# Side-chain recognition between a minibinder and thymidylate kinase

The target was thymidylate kinase from Hyphomicrobiales.

Target sequence: MTDRVIALDGHDGAGKTTLARLLADSVGAQYLRPFGNSHGAALMLAYNSGDSEGVLNAGLRGIAEALDRAAGRPVVLDRGWLTIATLVPADFFRARWRLWTPTALLWCDLPTTLQRLAQRKDEKPEATAWHEDFLVRYKDRRLLCEGPTIRTDMNDLNHCLDKLRSYFGEIGRGS

Starting binder sequence: SEKLQMMRYFIGDIAEDYADFLREKGVEVELSDPEEATDEDEAKLERAIDKNPELAEDYLERLQ

Co-folded model of the target and the binder:
């Protein structure tokens, strides 16, 4: 098991990758994506098939392998179990999930989400309902999360990073 | 399609795997090192999905 783990999770446009890389650099932690390549592929296949058990299994394997690769060193995960929680029914997840990591939710409101994604070339505005649905899912699933919610739509990058560093320090103190 | 939307959602996570698939199929794609992944890398792969949706569907079928 990794001695110090934090997952940064959230919907598209929330700033997960930027903040995860900056945090990892700032605290000397490893940066890993639990759902990289074959794990992400398995996750998408299960989700697209409506296979909630498969989604949990792919999620579990991805996170477990990332923690294994960290080999006890500090690690920042780009996505974690909160992502998995949004991909299955909430009660299904709550009844079955057992591999928890300290998690911070990066969140911004729908208008900011759409604005940031629209700045990308080829972004499609017709996806508004899809984005709104996932933001609603994250708002519900964050209730499972003891870590902070970081408003990236209301705070600049340095402020968000300061909050994340503070939380990472709390994880290391234990209780 | 909703399958392709989910693929776009995870494109940053599966970037290397999909880039390898595209190269296998003769589509050139240049990405930053994984340590330096950028929004432009993701945008390149999203554009590749949009330009070649049948290849993206083949990739997803290959996963089975």
């Amino acid at each position: 098991m990794t001695d110090r783990v934090i997952a940064l999770d959230g919907h598209d446009g929330a700033g997960k990758t930027t903040l995860a890389r900056l945090l990892a650099d700032s605290v000397g932690a490893q940066y890993l994506r639990p759902f990289g390549n074959s794990h992400g592929a398995a996750l998408m296949l299960a989700y697209n098939s409506g296979d909630s058990e498969g989604v949990l299994n792919a999620g579990l394997r991805g996170i477990a392998e990332a923690l294994d690769r960290a080999a006890g060193r500090p690690v920042v995960l780009d996505r974690g179990w909160l992502t998995i929680a949004t991909l299955v029914p909430a009660d299904f997840f709550r009844a079955r999930w057992r591999l928890w990591t300290p998690t911070a939710l990066l969140w911004c409101d729908l208008p900011t989400t759409l604005q940031r994604l629209a700045q990308r070339k080829d972004e499609k505005p017709e996806a508004t309902a899809w984005h709104e649905d996932f933001l609603v899912r994250y708002k519900d699933r964050r209730l499972l999360c003891e870590g902070p919610t970081i408003r990236t739509d209301m705070n600049d990058l340095n402020h968000c990073l300061d909050k994340l560093r503070s939380y990472f320090g709390e994880i290391g103190r234990g209780s | 399609s909703e399958k392709l939307q989910m693929m776009r959602y995870f494109i940053g996570d599966i970037a290397e795997d999909y880039a390898d698939f595209l190269r296998e199929k003769g589509v050139e794609v240049e990405l930053s090192d994984p340590e330096e992944a950028t929004d432009e890398d993701e945008a390149k792969l999203e554009r590749a999905i949009d330009k070649n949706p049948e290849l993206a569907e083949d990739y997803l079928e290959r996963l089975q």

All structures and effects on binding described here were computed, and are at best reasonable estimates rather than measurements.

## The first and second helices

Trial 1 combined Y9M and D13I in the binder's first helix. Y9 had hydrogen-bonded to target H11 and lain against W130 and F134, while D13 had formed salt bridges with target R33 and R79. The variant was predicted to perform far worse than the starting design, which remained the reference (the best design so far). The binder shifted, and the H11 bond and salt bridges disappeared. Leaving the arginines without that carboxylate was probably costly, though neither substitution was tested alone.

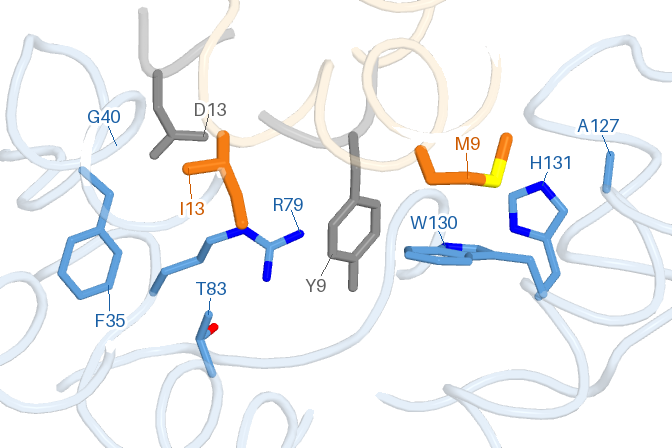
Y9M and D13I near target F35, R79 and W130, with old side chains gray, new ones orange and target residues blue. In every panel, a dashed line is a polar contact in that particular model; some don't hold up in repeat predictions, and the text doesn't count them.

Trial 2 made E42D, shortening a second-helix acid that paired with target R33 and R120. Binding was expected to be essentially unaltered, and E42 stayed. D42 only grazed R33, but binder E46 gained a salt bridge to target K121, perhaps in compensation.

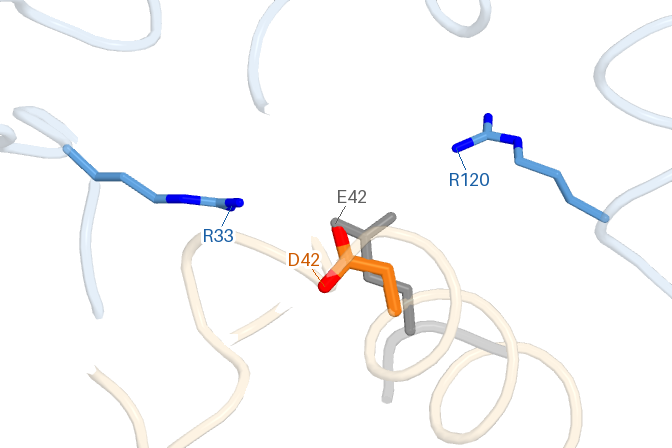
E42D beside target R33 and R120.

Trial 3 paired Y9F, removing the hydroxyl from the ring beside target H11, with D39E, at a second-helix position that scarcely reached target R120. The result was likely better binding, and this variant became the reference. F9 nestled against target H11, R79, T83 and F134, and E39 hydrogen-bonded to target T18. A more easily buried ring, a longer-reaching acid or both may have helped.

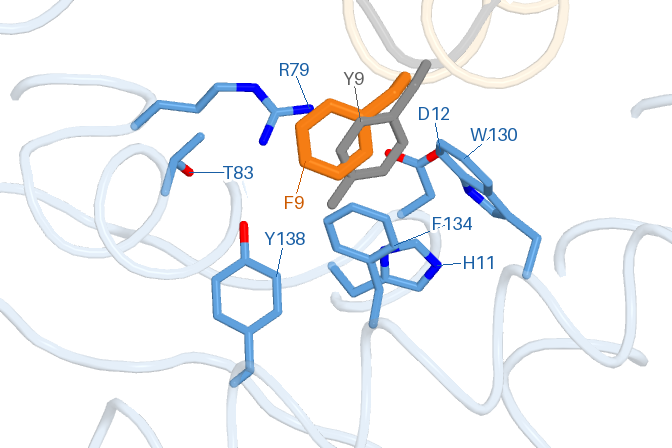
Y9F among target H11, R79, T83 and F134.

Trial 4 combined Q5V with E42D. Binder Q5 had rested on target W130, and E42 had bonded to target T17, R33 and R120. The variant showed a large loss of predicted affinity and could not be placed reliably. The earlier tolerance of E42D cast suspicion on valine, a poor helix former, but the reference had since changed.

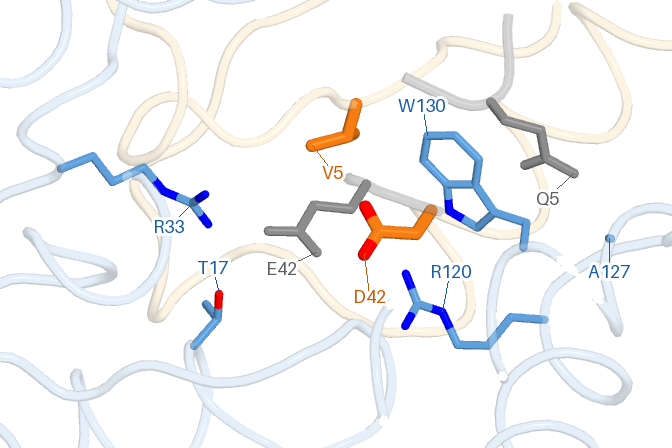
Q5V and E42D, laid onto the reference pose, with target T17, R33, R120 and W130.

Trial 5 made E46D in the second helix, where glutamate had paired with target R120 and K121 but lain near the acidic D12. Affinity was predicted to increase, and the substitution was carried forward. D46 kept the R120 salt bridge without the close approach to D12, while binder Q5 and D50 gained hydrogen bonds to target E123 and D122, respectively. The shorter acid plausibly eased charge repulsion.

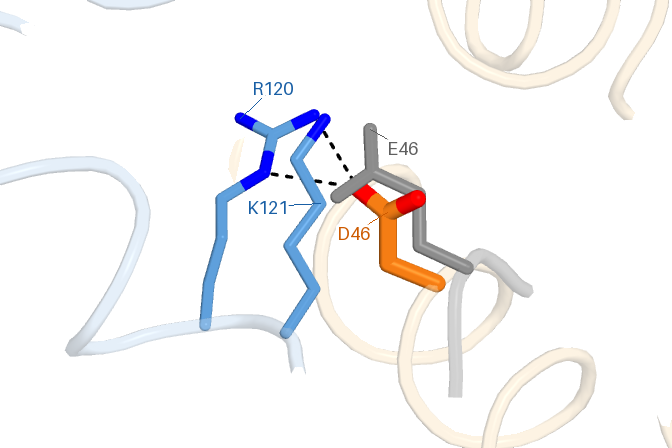
E46D beside target R120 and K121.

## The surface around target M44

Trial 6 made F10I in the first helix, replacing a ring surrounded by target F35, L43, M44, T83 and L87. The modelled complex bound less tightly than the reference. I10 retained only M44, suggesting that a side chain branched next to the backbone filled this pocket poorly.

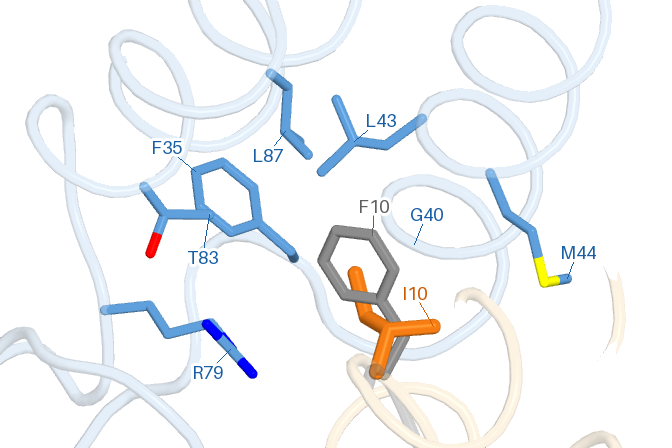
F10I among target F35, L43, M44 and L87.

Trial 7 made L63G, removing a third-helix side chain that covered target A41 and L45. The variant was predicted to perform far worse than the reference. Glycine hardly met the target and the binder shifted, as though the leucine had anchored this edge.

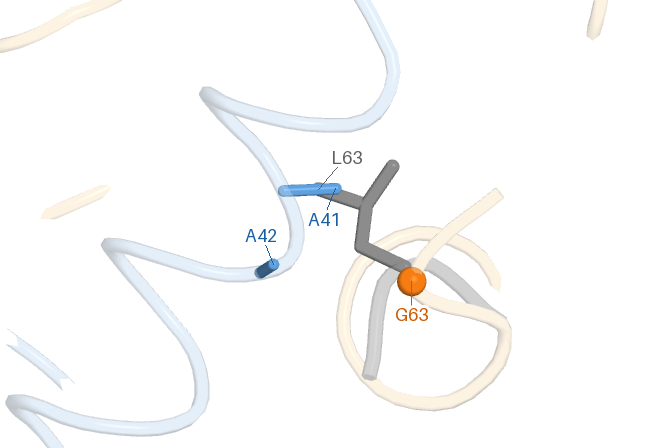
L63G near target A41 and A42, with the old binder laid onto the new pose.

Trial 8 joined F10G, at the pocket position, to I11Q, whose isoleucine had only brushed target R120. Expected binding was greatly diminished. No dependable arrangement emerged; an emptied pocket and a more flexible helix were plausible causes, although I11Q may have contributed.

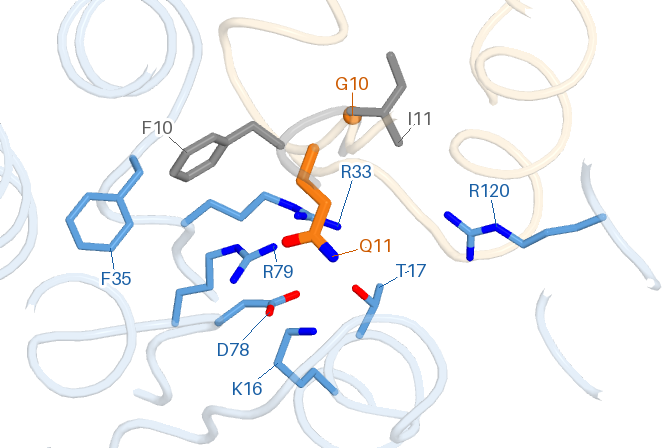
F10G and I11Q, laid onto the reference pose, with target R33, F35, R79 and R120.

Trial 9 made I14P, where the first helix lay against target G40 and M44. In short, binding was likely far worse. The binder's placement became uncertain, perhaps because proline, lacking an amide hydrogen, disrupted the helix.

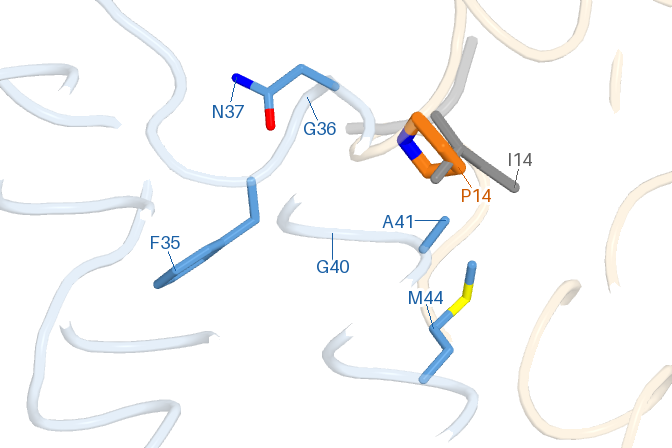
I14P near target N37, G40 and M44.

Trial 10 combined M6I and Y59W. Binder M6 had contacted target M44, Y47, L87 and W130, while Y59 in the third helix had skimmed M44. Predicted affinity showed no real change, and neither substitution was kept. I6 lost L87 while W59 settled against M44, so the effects may have been small or offsetting.

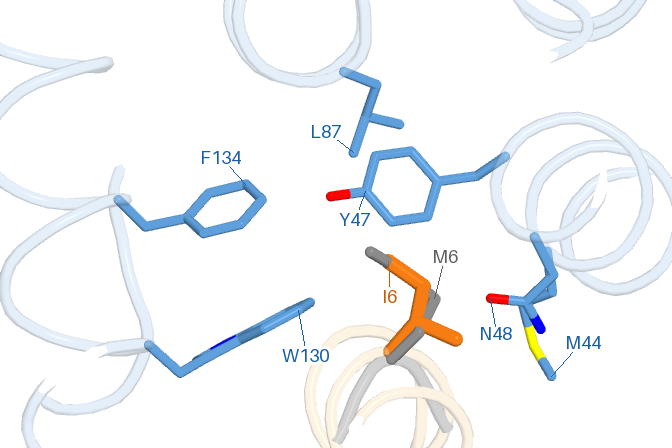
M6I among target M44, Y47, L87 and W130.

Trial 11 made F10Y, adding a hydroxyl to the ring enclosed by target F35, L43, M44, T83 and L87. Affinity was predicted to fall steeply. No trustworthy structure resulted, but the largely nonpolar pocket presumably lacked room or a bonding partner for the hydroxyl.

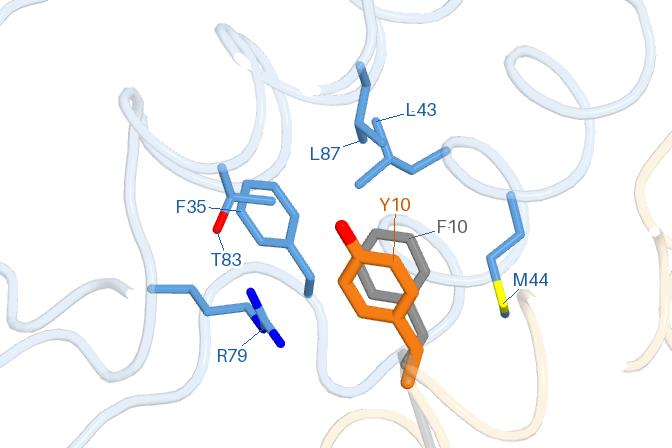
F10Y among target F35, L43, T83 and L87.

## The binder's loop and its helical face

Trial 12 made A37R in the loop after the first helix, where alanine had a backbone hydrogen bond with target R33. The modelled complex bound about as tightly as the reference, which was retained. R37 made a backbone bond with target R21 instead, while binder D33 lost its salt bridge there, apparently an even exchange.

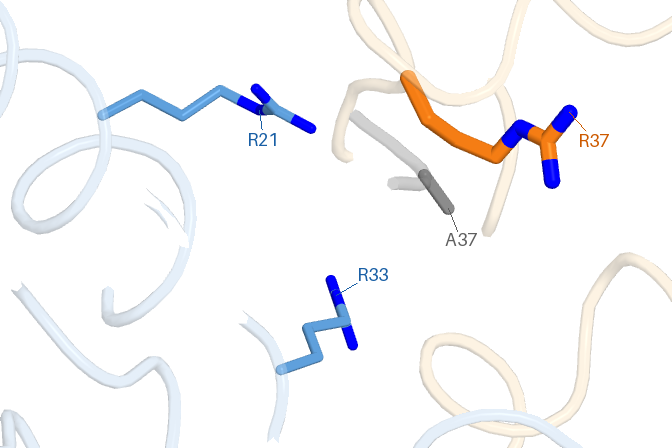
A37R beside target R21 and R33.

Trial 13 combined I14L, facing target G40 and M44, with L63F, facing target A41 and L45. The variant was predicted to perform worse than the reference. Both new residues broadened their contacts, but binder F10 lost its packing against target F35, as did binder D17 against target N37. Altered shapes may have disturbed the neighbouring fit, with neither substitution separately implicated.

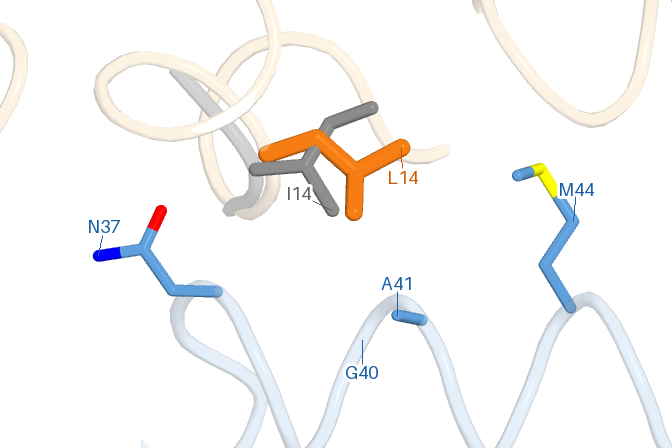
I14L near target N37, G40, A41 and M44.

Trial 14 made T38E at a loop position in faint contact with target T17 and R21. Binding was expected to be severely diminished. E38 formed a salt bridge with target R33, but the binder moved and its Q5, R8 and F9 lost contacts. The added acid may have competed for an arginine already served by binder D13 and E42.

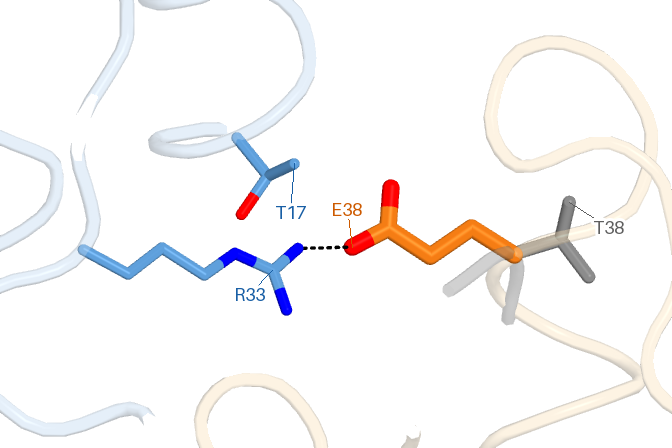
T38E near target T17 and R33, with the old binder laid onto the new pose.

Trial 15 made E36N in the same loop, where glutamate had touched target Y31 and shared a backbone hydrogen bond with target R21. Binding was likely better, and the variant became the reference. The contacts were unchanged and did not explain the gain.

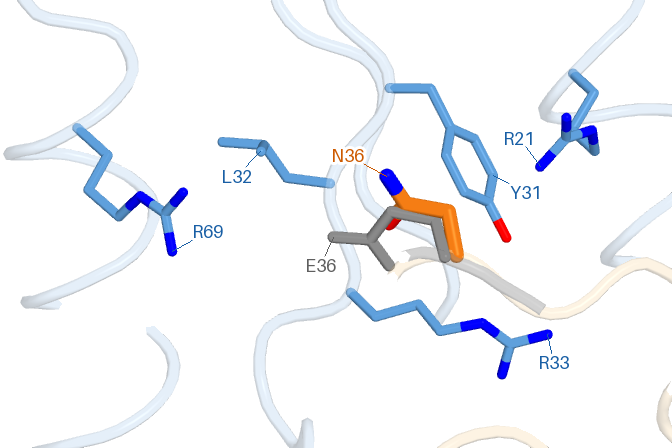
E36N beside target R21 and Y31.

## The middle of the first helix and the nearby loop

Trial 16 combined R8F and F9G. Binder R8 had leaned on target K121, and F9 on target H11, R79, T83 and F134. Compared with the reference, the variant showed a large loss of computed affinity. F8 still met K121, whereas G9 kept only the backbone bond to R79, making the missing ring the likelier, though unisolated, cause.

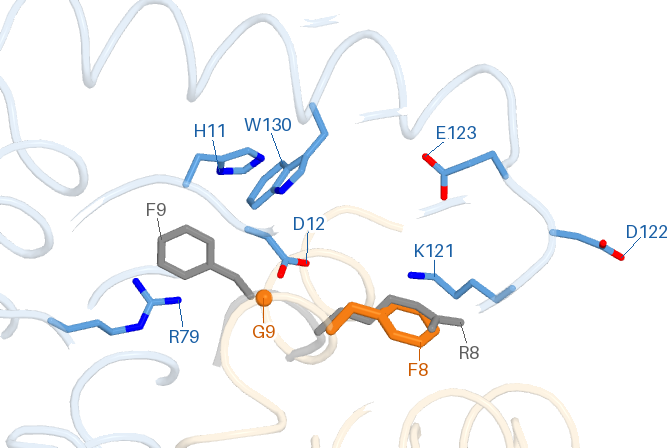
R8F and F9G near target H11, R79 and K121.

Trial 17 made F10L, replacing the ring that now touched target F35, L43, M44 and L87. Affinity was predicted to hold about steady, and F10 stayed. L10 contacted target L43, M44 and R79, and binder L60 also reached M44. Branching farther from the backbone may have let leucine fit where isoleucine had not.

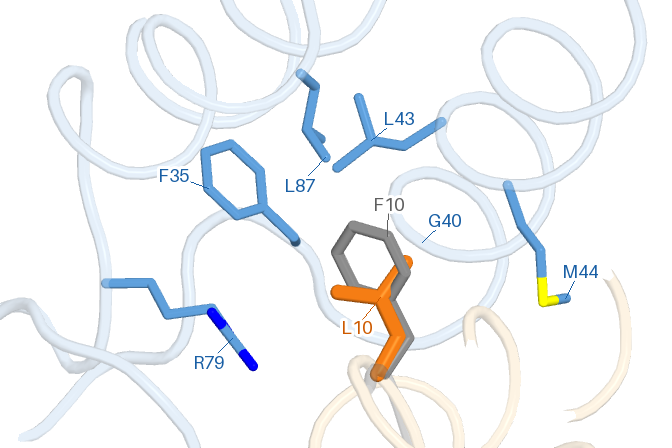
F10L among target L43, M44, R79 and L87.

Trial 18 made P34A at a loop position with no persistent target contact. The modelled complex bound about as tightly as the reference, and the substitution was not kept. Alanine also stayed clear of the target, and proline's rigidity seemed dispensable here.

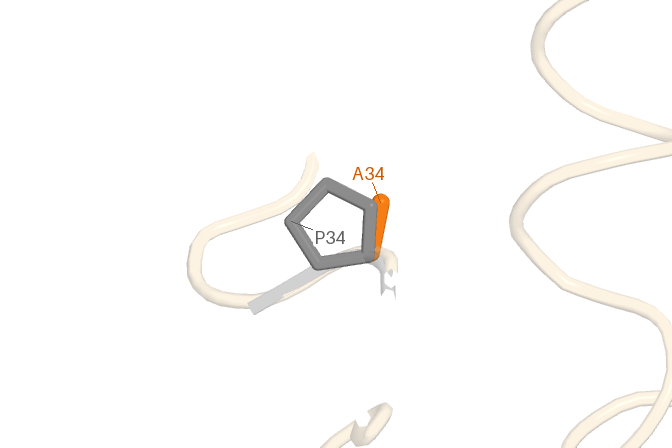
P34A, with no target residue close enough to be drawn.

## The interface as a whole

The best design was that of trial 15, carrying Y9F, E36N, D39E and E46D. It was predicted to bind far better than the start, with a confidently modelled interface.

Its sequence: SEKLQMMRFFIGDIAEDYADFLREKGVEVELSDPENATEEDEAKLDRAIDKNPELAEDYLERLQ

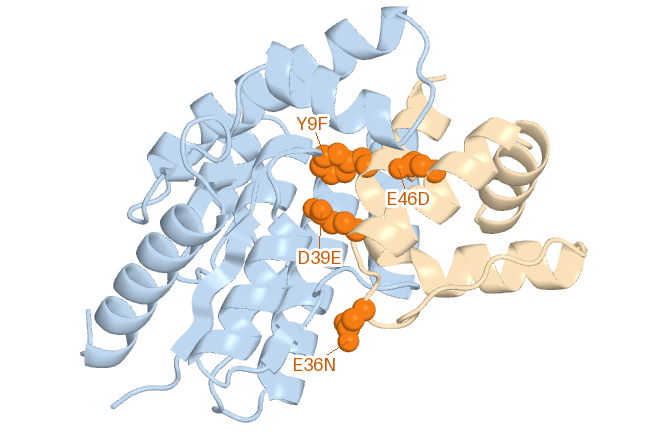
The final complex, with the target pale blue, the binder pale orange and side chains that differ from the start as orange spheres.

The predictions favored a nonpolar face on the binder's first helix: phenylalanine at 9, phenylalanine or leucine at 10, and M6 and I14 against target M44. Binder L63 extended this face over target A41 and L45. The favored acids were binder D13 and E42 facing target R33, R79 and R120, and the short D46 beside R120. Asparagine was preferred at binder position 36, while E39 and F9 earned their place only as a pair.

The predictions disfavored tyrosine or isoleucine at binder position 10, proline at 14, glycine at 63 and glutamate at 38, as well as paired substitutions that stripped the ring from 9 or the acid from 13. Added contacts were no guarantee of better predicted binding when the first helix lost part of its fit.